Student: The target is an XcyI family restriction endonuclease from Cyanophyceae.

Its sequence is: MLANHTSILFSSEPDISLLSNQGTTVGVIEVKGGADPAGALERYGAAKKSFESAFRKNSEVRTILVASCITSEVHTRIQNDSTISAYFNLTEILSENSRQYDSFIQEVFSLLQA

The starting design, a 90-residue minibinder, is: GDDDDEDDDDDDDDDDGDDDELEERENKLAKYIAKGIINLAVIKDIDPEAYKEAKDLRDEYYEAVKKNDLKKLAKVVKKLQEMVDEILAQ

This is the structural model for those sequences.
Amino acid sequence: MLANHTSILFSSEPDISLLSNQGTTVGVIEVKGGADPAGALERYGAAKKSFESAFRKNSEVRTILVASCITSEVHTRIQNDSTISAYFNLTEILSENSRQYDSFIQEVFSLLQA
Amino acid sequence: GDDDDEDDDDDDDDDDGDDDELEERENKLAKYIAKGIINLAVIKDIDPEAYKEAKDLRDEYYEAVKKNDLKKLAKVVKKLQEMVDEILAQ
């Protein structure tokens, strides 16, 4: 495929930016580490605001939420939320043998190679 | 946290359930964990031999994650980033 001159930028907003070899933000990842289920909805809302900002800059951006605690309520909202392209459980993607790890890495690499 | 001189700490509110500080630590852990996952995957993809040779560093990463050791995790993830940067500079 193409030479990999892509960049992964870590900042406070968004947490992780995936930049193409042309310098375009093609993916953003919000990482929420809170383990308290009571805060899951608020963490989702904060991520959503960051994703909306990314969409304004690039309407084709892929928006990825990674969280330690995703409740069934948040999961349902994500399924109905067109501003979220994918979500992953942080613990699940730690295991290189998990389906979520495979999916997460495939998502990231497909964006970086575009 | 800028005034880290806790010399007048009544220790009433230092670590007695400050939810914001606990969540900040959990977020930092999560961000380093995610960065480490990505860095490891990048190294494995672009230089599988370097990935194999980095077994000690990979073991340190997973141990730091398991123990929620923020200092050790940050240090090892930074080393993983340096490996990525060196491979890409070739």

How does it sit on the target?

Tutor: All structures and binding changes here are computed, and none has been checked by experiment. The binder's first helix makes most of the interface. Its Ile33, Ala34, Ile37, Ile38, Ala41 and Val42 cover a hydrophobic target surface that includes Ile16, Val31, Leu90, Leu94, Phe104, Ile105 and Phe109. Earlier in that helix, Glu26 and Asn27 hydrogen-bond to the target's Gly33 to Ala35 loop, while Glu23 and Lys31 form salt bridges with target Arg43 and Asp15. The second helix leans on target Leu94 and Glu96.

Student: What do the binder swaps Glu26Asn and Ile46Phe do?

Tutor: Computed binding goes up, and this mutant becomes the current lead. Ile46 has no lasting contact, whereas the larger phenylalanine reaches target Leu2 and Phe109. Asn26 gives up the hydrogen bond to target Ala35 and only grazes the loop. The added hydrophobic contact plausibly outweighs that loss, though neither swap is tested alone.

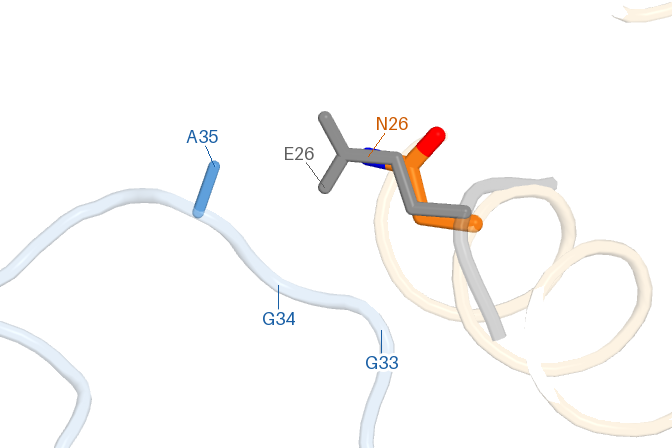
Glu26Asn beside target Gly33, Gly34 and Ala35, with the old side chain gray, the new one orange and target residues blue. In every panel, a dashed line is a polar contact in that particular model; the description keeps to bonds found in a majority of the models.

Student: What about Asn27Gln, Lys35Arg, Asn39Ser and Lys78Trp?

Tutor: Computed binding rises, so all four are carried forward. The longer Gln27 hydrogen-bonds to the backbone of target Val31 as well as Gly33. Arg35 keeps lysine's contacts with target Phe10 and Ile16 and adds a bond to the Ser11 backbone. Ser39 and Trp78 make little or no contact, so the new hydrogen bonds are the likeliest explanation.

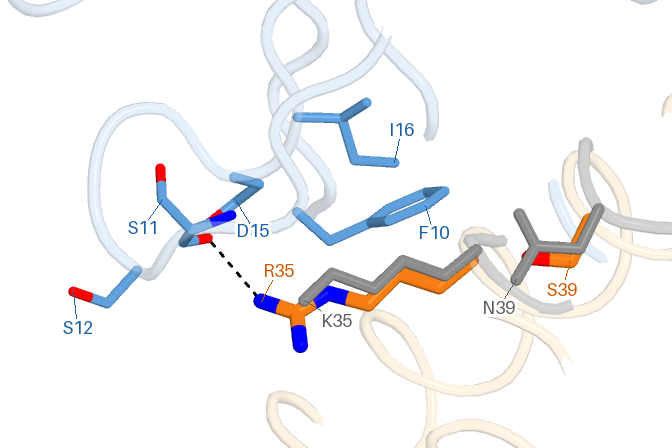
Lys35Arg and Asn39Ser near target Phe10, Ser11 and Ile16.

Student: And Leu88Asp with Ala89His?

Tutor: Computed binding goes down, and the current lead stays. In the binder's third helix, Leu88 rests against target Ser7 and Ile8. Aspartate meets Leu2 and Ser7 instead, and His89 loses alanine's faint touch on target His5. A carboxylate is probably a poor substitute for leucine beside these nonpolar side chains.

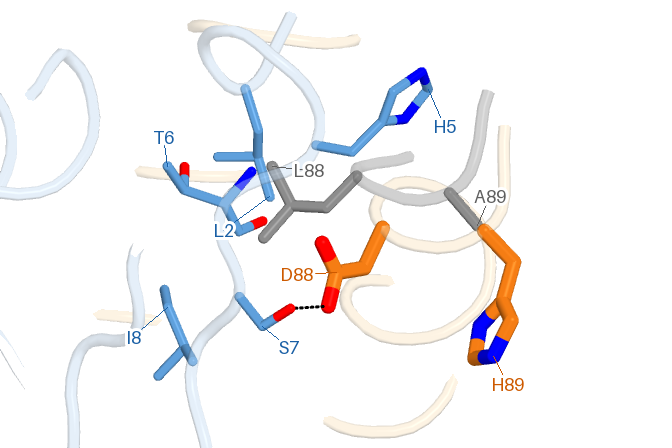
Leu88Asp and Ala89His with target Leu2, His5, Ser7 and Ile8.

Student: How do Ala34Leu and Ala41Leu fare?

Tutor: Computed binding drops sharply. Ala34 sits against target Val31, and leucine there also reaches Ile16, Val66, Leu90 and Phe104. Leu41 trades target Phe109 for Tyr101 and Phe104, while binder Ile37 loses its contact with Tyr101. Despite the extra contacts, the bulk may keep the helix from seating as it does with alanines.

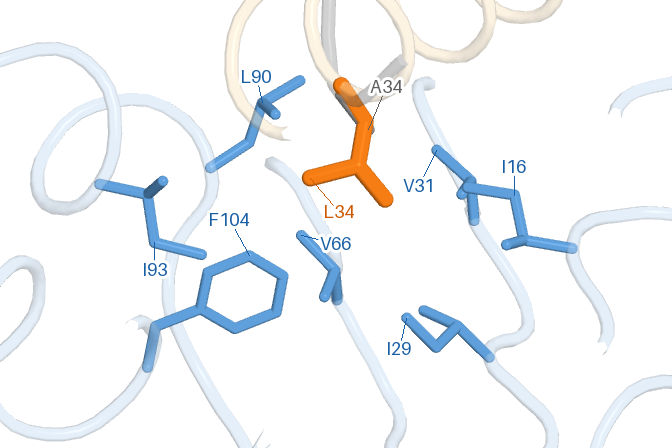
Ala34Leu among target Ile16, Val31, Val66, Leu90 and Phe104.

Student: What happens with Asp15Gly, Asp16Gly, Gln27Asn and Leu29Asn?

Tutor: This mutant lowers computed binding. The shorter Asn27 bonds to the backbone of target Gly33 and Gly34 but no longer reaches Val31. Binder positions 15, 16 and 29 stay off the target before and after, although glycine and asparagine could weaken the first helix.

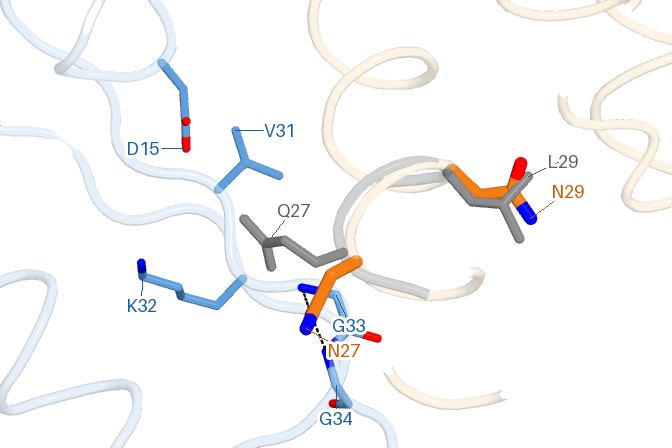
Gln27Asn and Leu29Asn with target Val31, Gly33 and Gly34.

Student: And Ala34Pro plus Asp45Ser?

Tutor: Computed binding falls steeply. In the current lead, Ala34 touches target Val31 and Asp45 touches target Phe109. The mutant cannot be placed reliably, so its contacts are unknown. Proline lacks the backbone NH that a helix needs, and may distort this one in the middle of the interface.

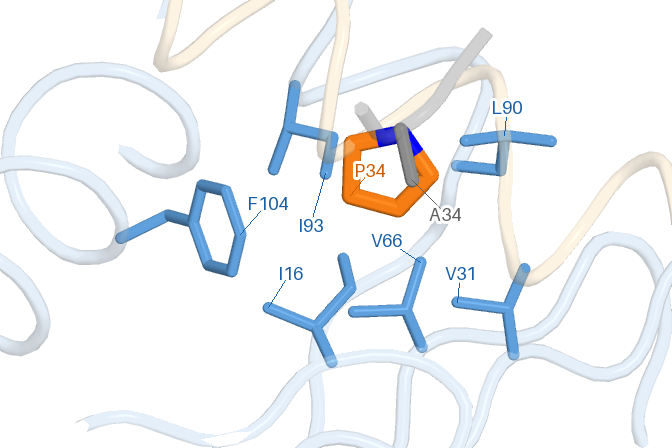
Ala34Pro, overlaid on the earlier design's pose, near target Val31, Leu90 and Phe104.

Student: What comes of Phe46Tyr, Tyr62Leu and Gln81Ala?

Tutor: Computed binding is about the same, and the swaps are not kept. Tyr46 lies against target Phe109 as phenylalanine does, and Ala81 still meets target Phe10. Leu62 loses only glancing contacts with target Leu94 and Glu96. Either aromatic ring seems acceptable at position 46.

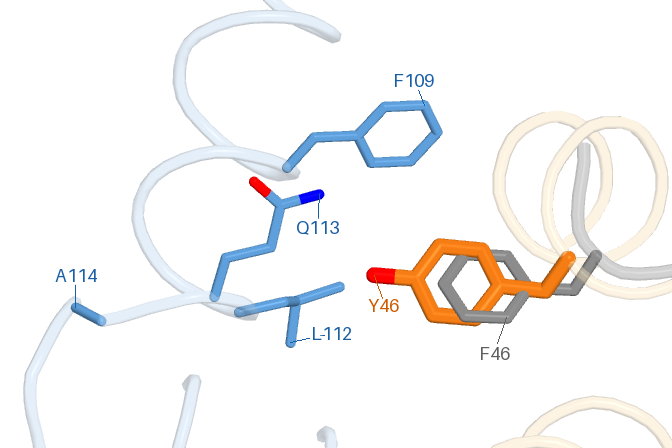
Phe46Tyr beside target Phe109 and Leu112.

Student: How about Gln27Asn, Lys31Asp, Tyr61Leu and Leu88Met?

Tutor: Together they bring computed binding down. Lys31 pairs with target Asp15, whereas Asp31 puts one negative charge beside another. Asn27 again loses the bond to target Val31, Met88 keeps target Ser7 but loses Ile8, and Leu61 gives up a light touch on target Leu94. Repulsion is a reasonable suspect, but these other losses may contribute.

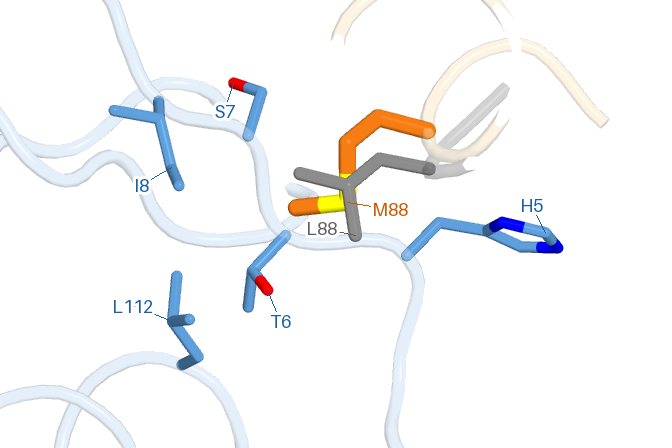
Leu88Met near target Thr6, Ser7 and Ile8.

Student: What do Gln27Met and Ala41Ser give?

Tutor: Computed binding declines. Met27 lies along target Lys32 and Gly33 but has no amide to replace glutamine's hydrogen bonds. Ser41 keeps alanine's contacts with target Ile105 and Phe109 and adds a bond to Tyr101. That bond apparently does not make up for the loss at 27, or for a hydroxyl in oily surroundings.

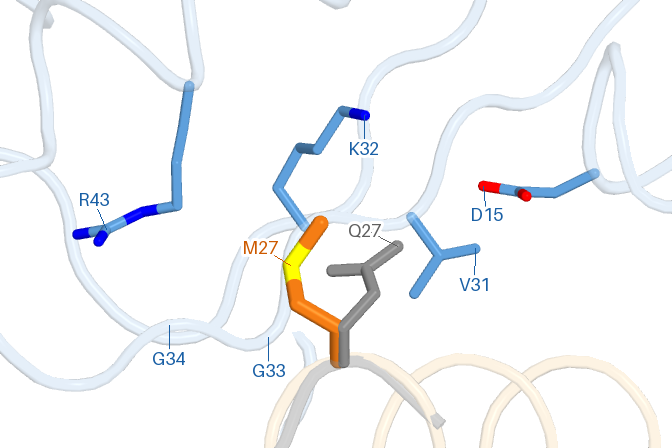
Gln27Met beside target Val31, Lys32 and Gly33.

Student: And Gln27Glu, Ile37Leu and Ile38Thr?

Tutor: Computed binding goes down by a wide margin. Ile37 touches target Ile93, Leu94, Tyr101 and Phe104, but leucine, branched differently, misses both rings. The smaller, more polar Thr38 also loses target Phe104, though it picks up Ile8 and Val108. Glu27 bonds only to target Gly33. Poorer coverage of the aromatic patch probably matters most.

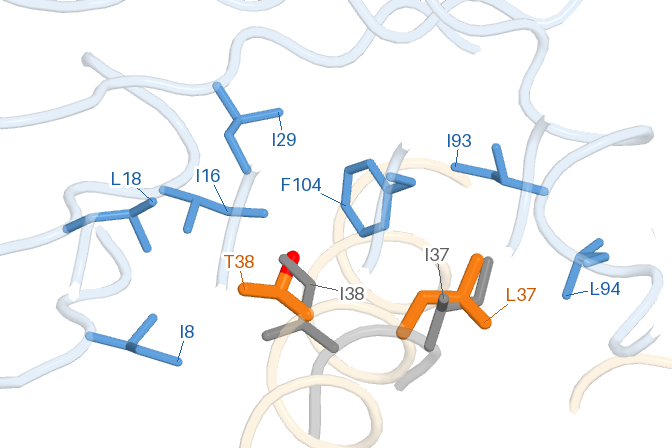
Ile37Leu and Ile38Thr among target Ile8, Ile16, Ile93, Leu94 and Phe104.

Student: What about Arg35Lys with Val84His?

Tutor: The pair reduces computed binding. Lys35 still lies on target Phe10 and Ile16 but lacks arginine's bond to the Ser11 backbone. His84 presses on target Ile8 and Phe10, which valine only brushes. The cause could be the missing bond, a polar ring against nonpolar groups, or both.

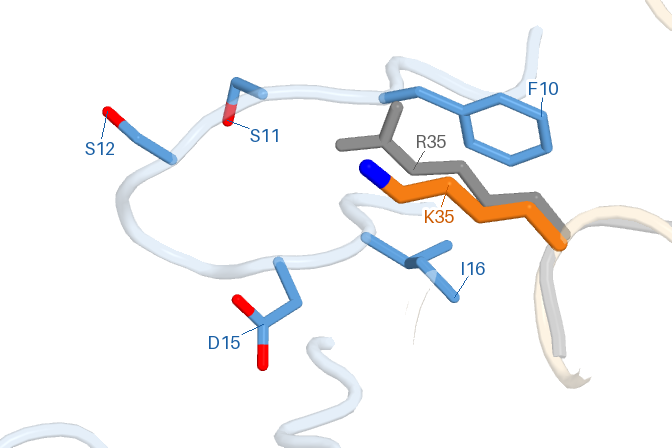
Arg35Lys with target Phe10, Ser11 and Ile16.

Student: How does the mutant with Glu23Arg, Val42Leu and Tyr51Ile do?

Tutor: Its computed binding is lower. Arg23 forfeits the salt bridge to target Arg43, Leu42 meets target Phe109 just as valine does, and Ile51 loses a marginal contact with target Glu96. Elsewhere, binder Arg58 gains a salt bridge to that glutamate, while binder Leu88 slips off target Ile8. The charge reversal may be responsible, but it is not isolated.

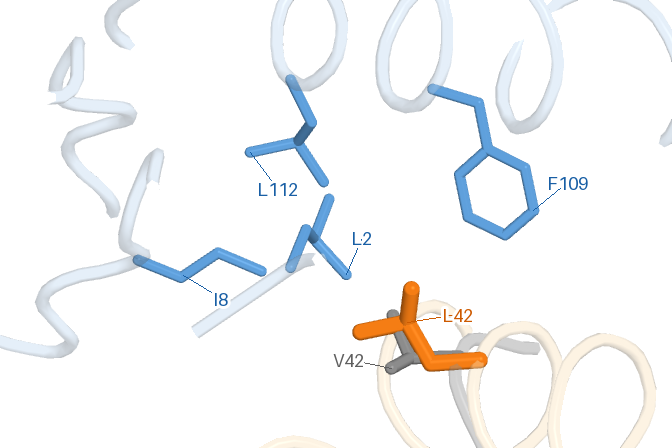
Val42Leu near target Leu2, Ile8, Phe109 and Leu112.

Student: And Asn26Arg with Gln27Glu?

Tutor: Computed binding holds roughly level, so the current lead stands. Asn26 only skims target Gly33, while Arg26 reaches Ala35. Glu27 loses the bond to target Val31 but bonds to the backbone of Gly33 and Gly34. A polar side chain of glutamine's length may be tolerated here, or the two swaps may offset each other.

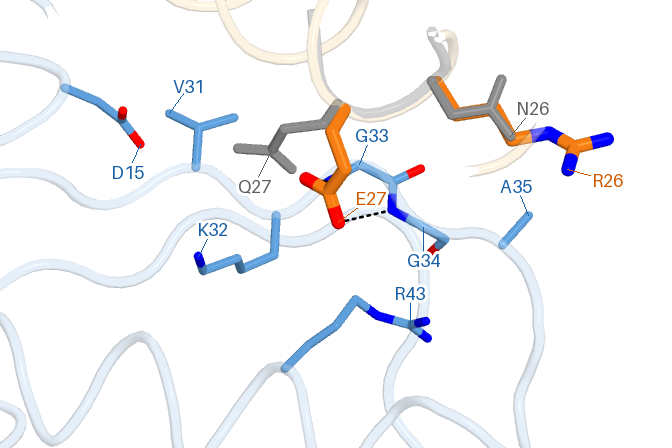
Gln27Glu and Asn26Arg along target Val31 to Ala35.

Student: What happens with Arg35Trp and Ile37Ala?

Tutor: There is a large fall in computed binding. Trp35 keeps target Phe10 but loses Ile16 and the bond to Ser11. Ala37 gives up target Ile93, Leu94, Tyr101 and Phe104, and scarcely reaches Ile105. A methyl group presumably leaves that hydrophobic patch unfilled, on top of the losses at 35.

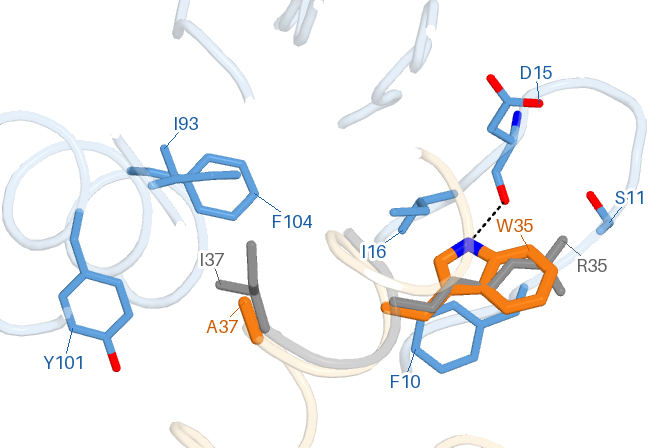
Arg35Trp and Ile37Ala with target Phe10, Ser11, Ile93, Tyr101 and Phe104.

Student: How about Glu23Asp, Ile38Ser, Ala41Gly and Ala89Val?

Tutor: Computed binding goes far down. Asp23 loses the salt bridge to target Arg43 and sits near the like-charged target Asp36. Ser38 only grazes target Ile16 and Phe104, where isoleucine makes firm contact, and Gly41 largely lets go of target Ile105 and Phe109. Val89 fits closer to target His5, which seems too little to offset a thinner hydrophobic face.

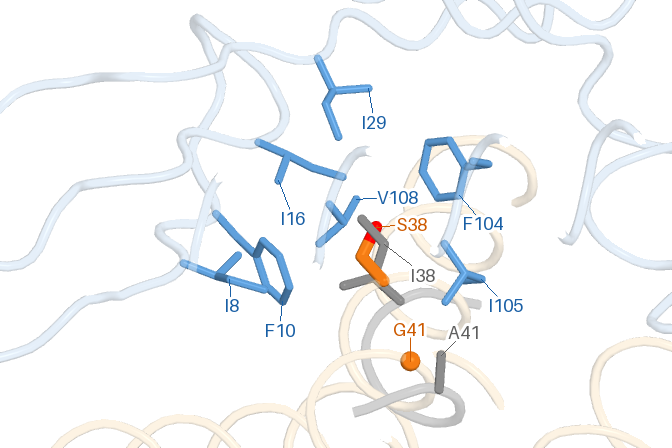
Ile38Ser and Ala41Gly among target Ile8, Ile16, Phe104 and Ile105.

Student: What do Asp5Lys, Asn26Arg and Gln81His do?

Tutor: Computed binding goes up, making this mutant the current lead. His81 keeps glutamine's contact with target Phe10 and adds a hydrogen bond to the Ile8 backbone. Arg26 again reaches target Ala35, and binder position 5 stays clear of the target. Elsewhere, binder Trp78 meets target Phe10, binder Ile38 meets target Val108, and binder Arg35 bonds to the backbone of target Asp15, although binder Lys31 loses its salt bridge. His81 is a plausible contributor, but the three swaps share the credit.

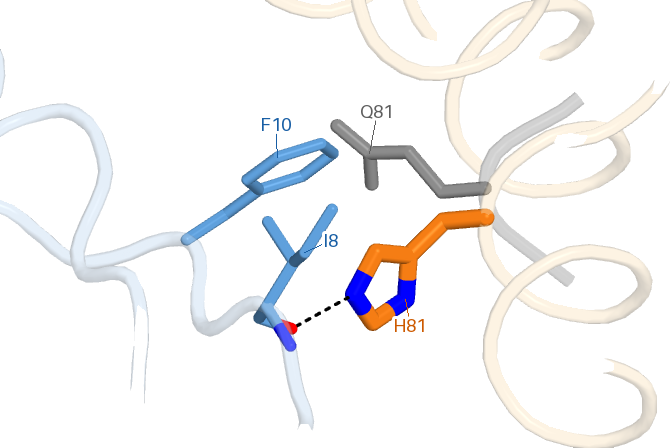
Gln81His beside target Ile8 and Phe10.

Student: Which design is best overall?

Tutor: That one, with computed binding far above the start and a confidently predicted interface. It carries Asp5Lys, Glu26Arg, Asn27Gln, Lys35Arg, Asn39Ser, Ile46Phe, Lys78Trp and Gln81His.

Its sequence is: GDDDKEDDDDDDDDDDGDDDELEERRQKLAKYIARGIISLAVIKDFDPEAYKEAKDLRDEYYEAVKKNDLKKLAKVVWKLHEMVDEILAQ

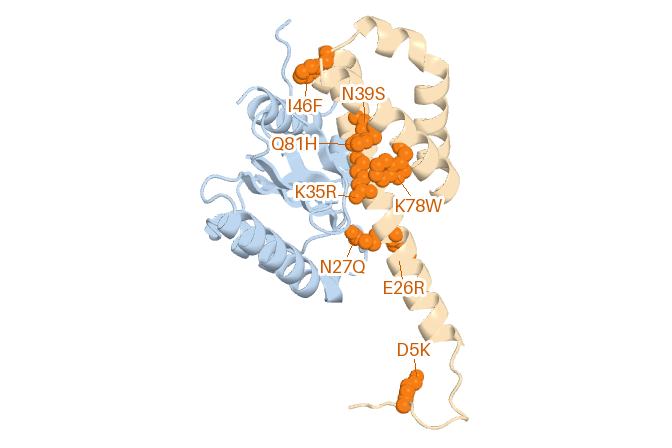
The final complex, with the target pale blue, the binder pale orange and side chains that differ from the start as orange spheres.

Student: So what does this target want from a binder?

Tutor: The swaps come in groups, so each position's role is an inference. The predictions favor a closely fitted hydrophobic face on the binder's first helix: isoleucines at 37 and 38 over the patch around target Phe104, small alanines at 34 and 41, and an aromatic ring at 46 against target Phe109.

Around that core, they favor polar side chains that reach the target's backbone: Gln27 to Val31 and Gly33, Arg35 to Ser11 and Asp15, and His81 to Ile8. Leucine at binder position 88 also suits target Ile8.

They disfavor mutants with leucine or proline at 34, leucine or glycine at 41, smaller or differently branched residues at 37 and 38, or asparagine or methionine at 27. They also argue against aspartate at 31 or 88, and against exchanging binder Glu23 for arginine or aspartate.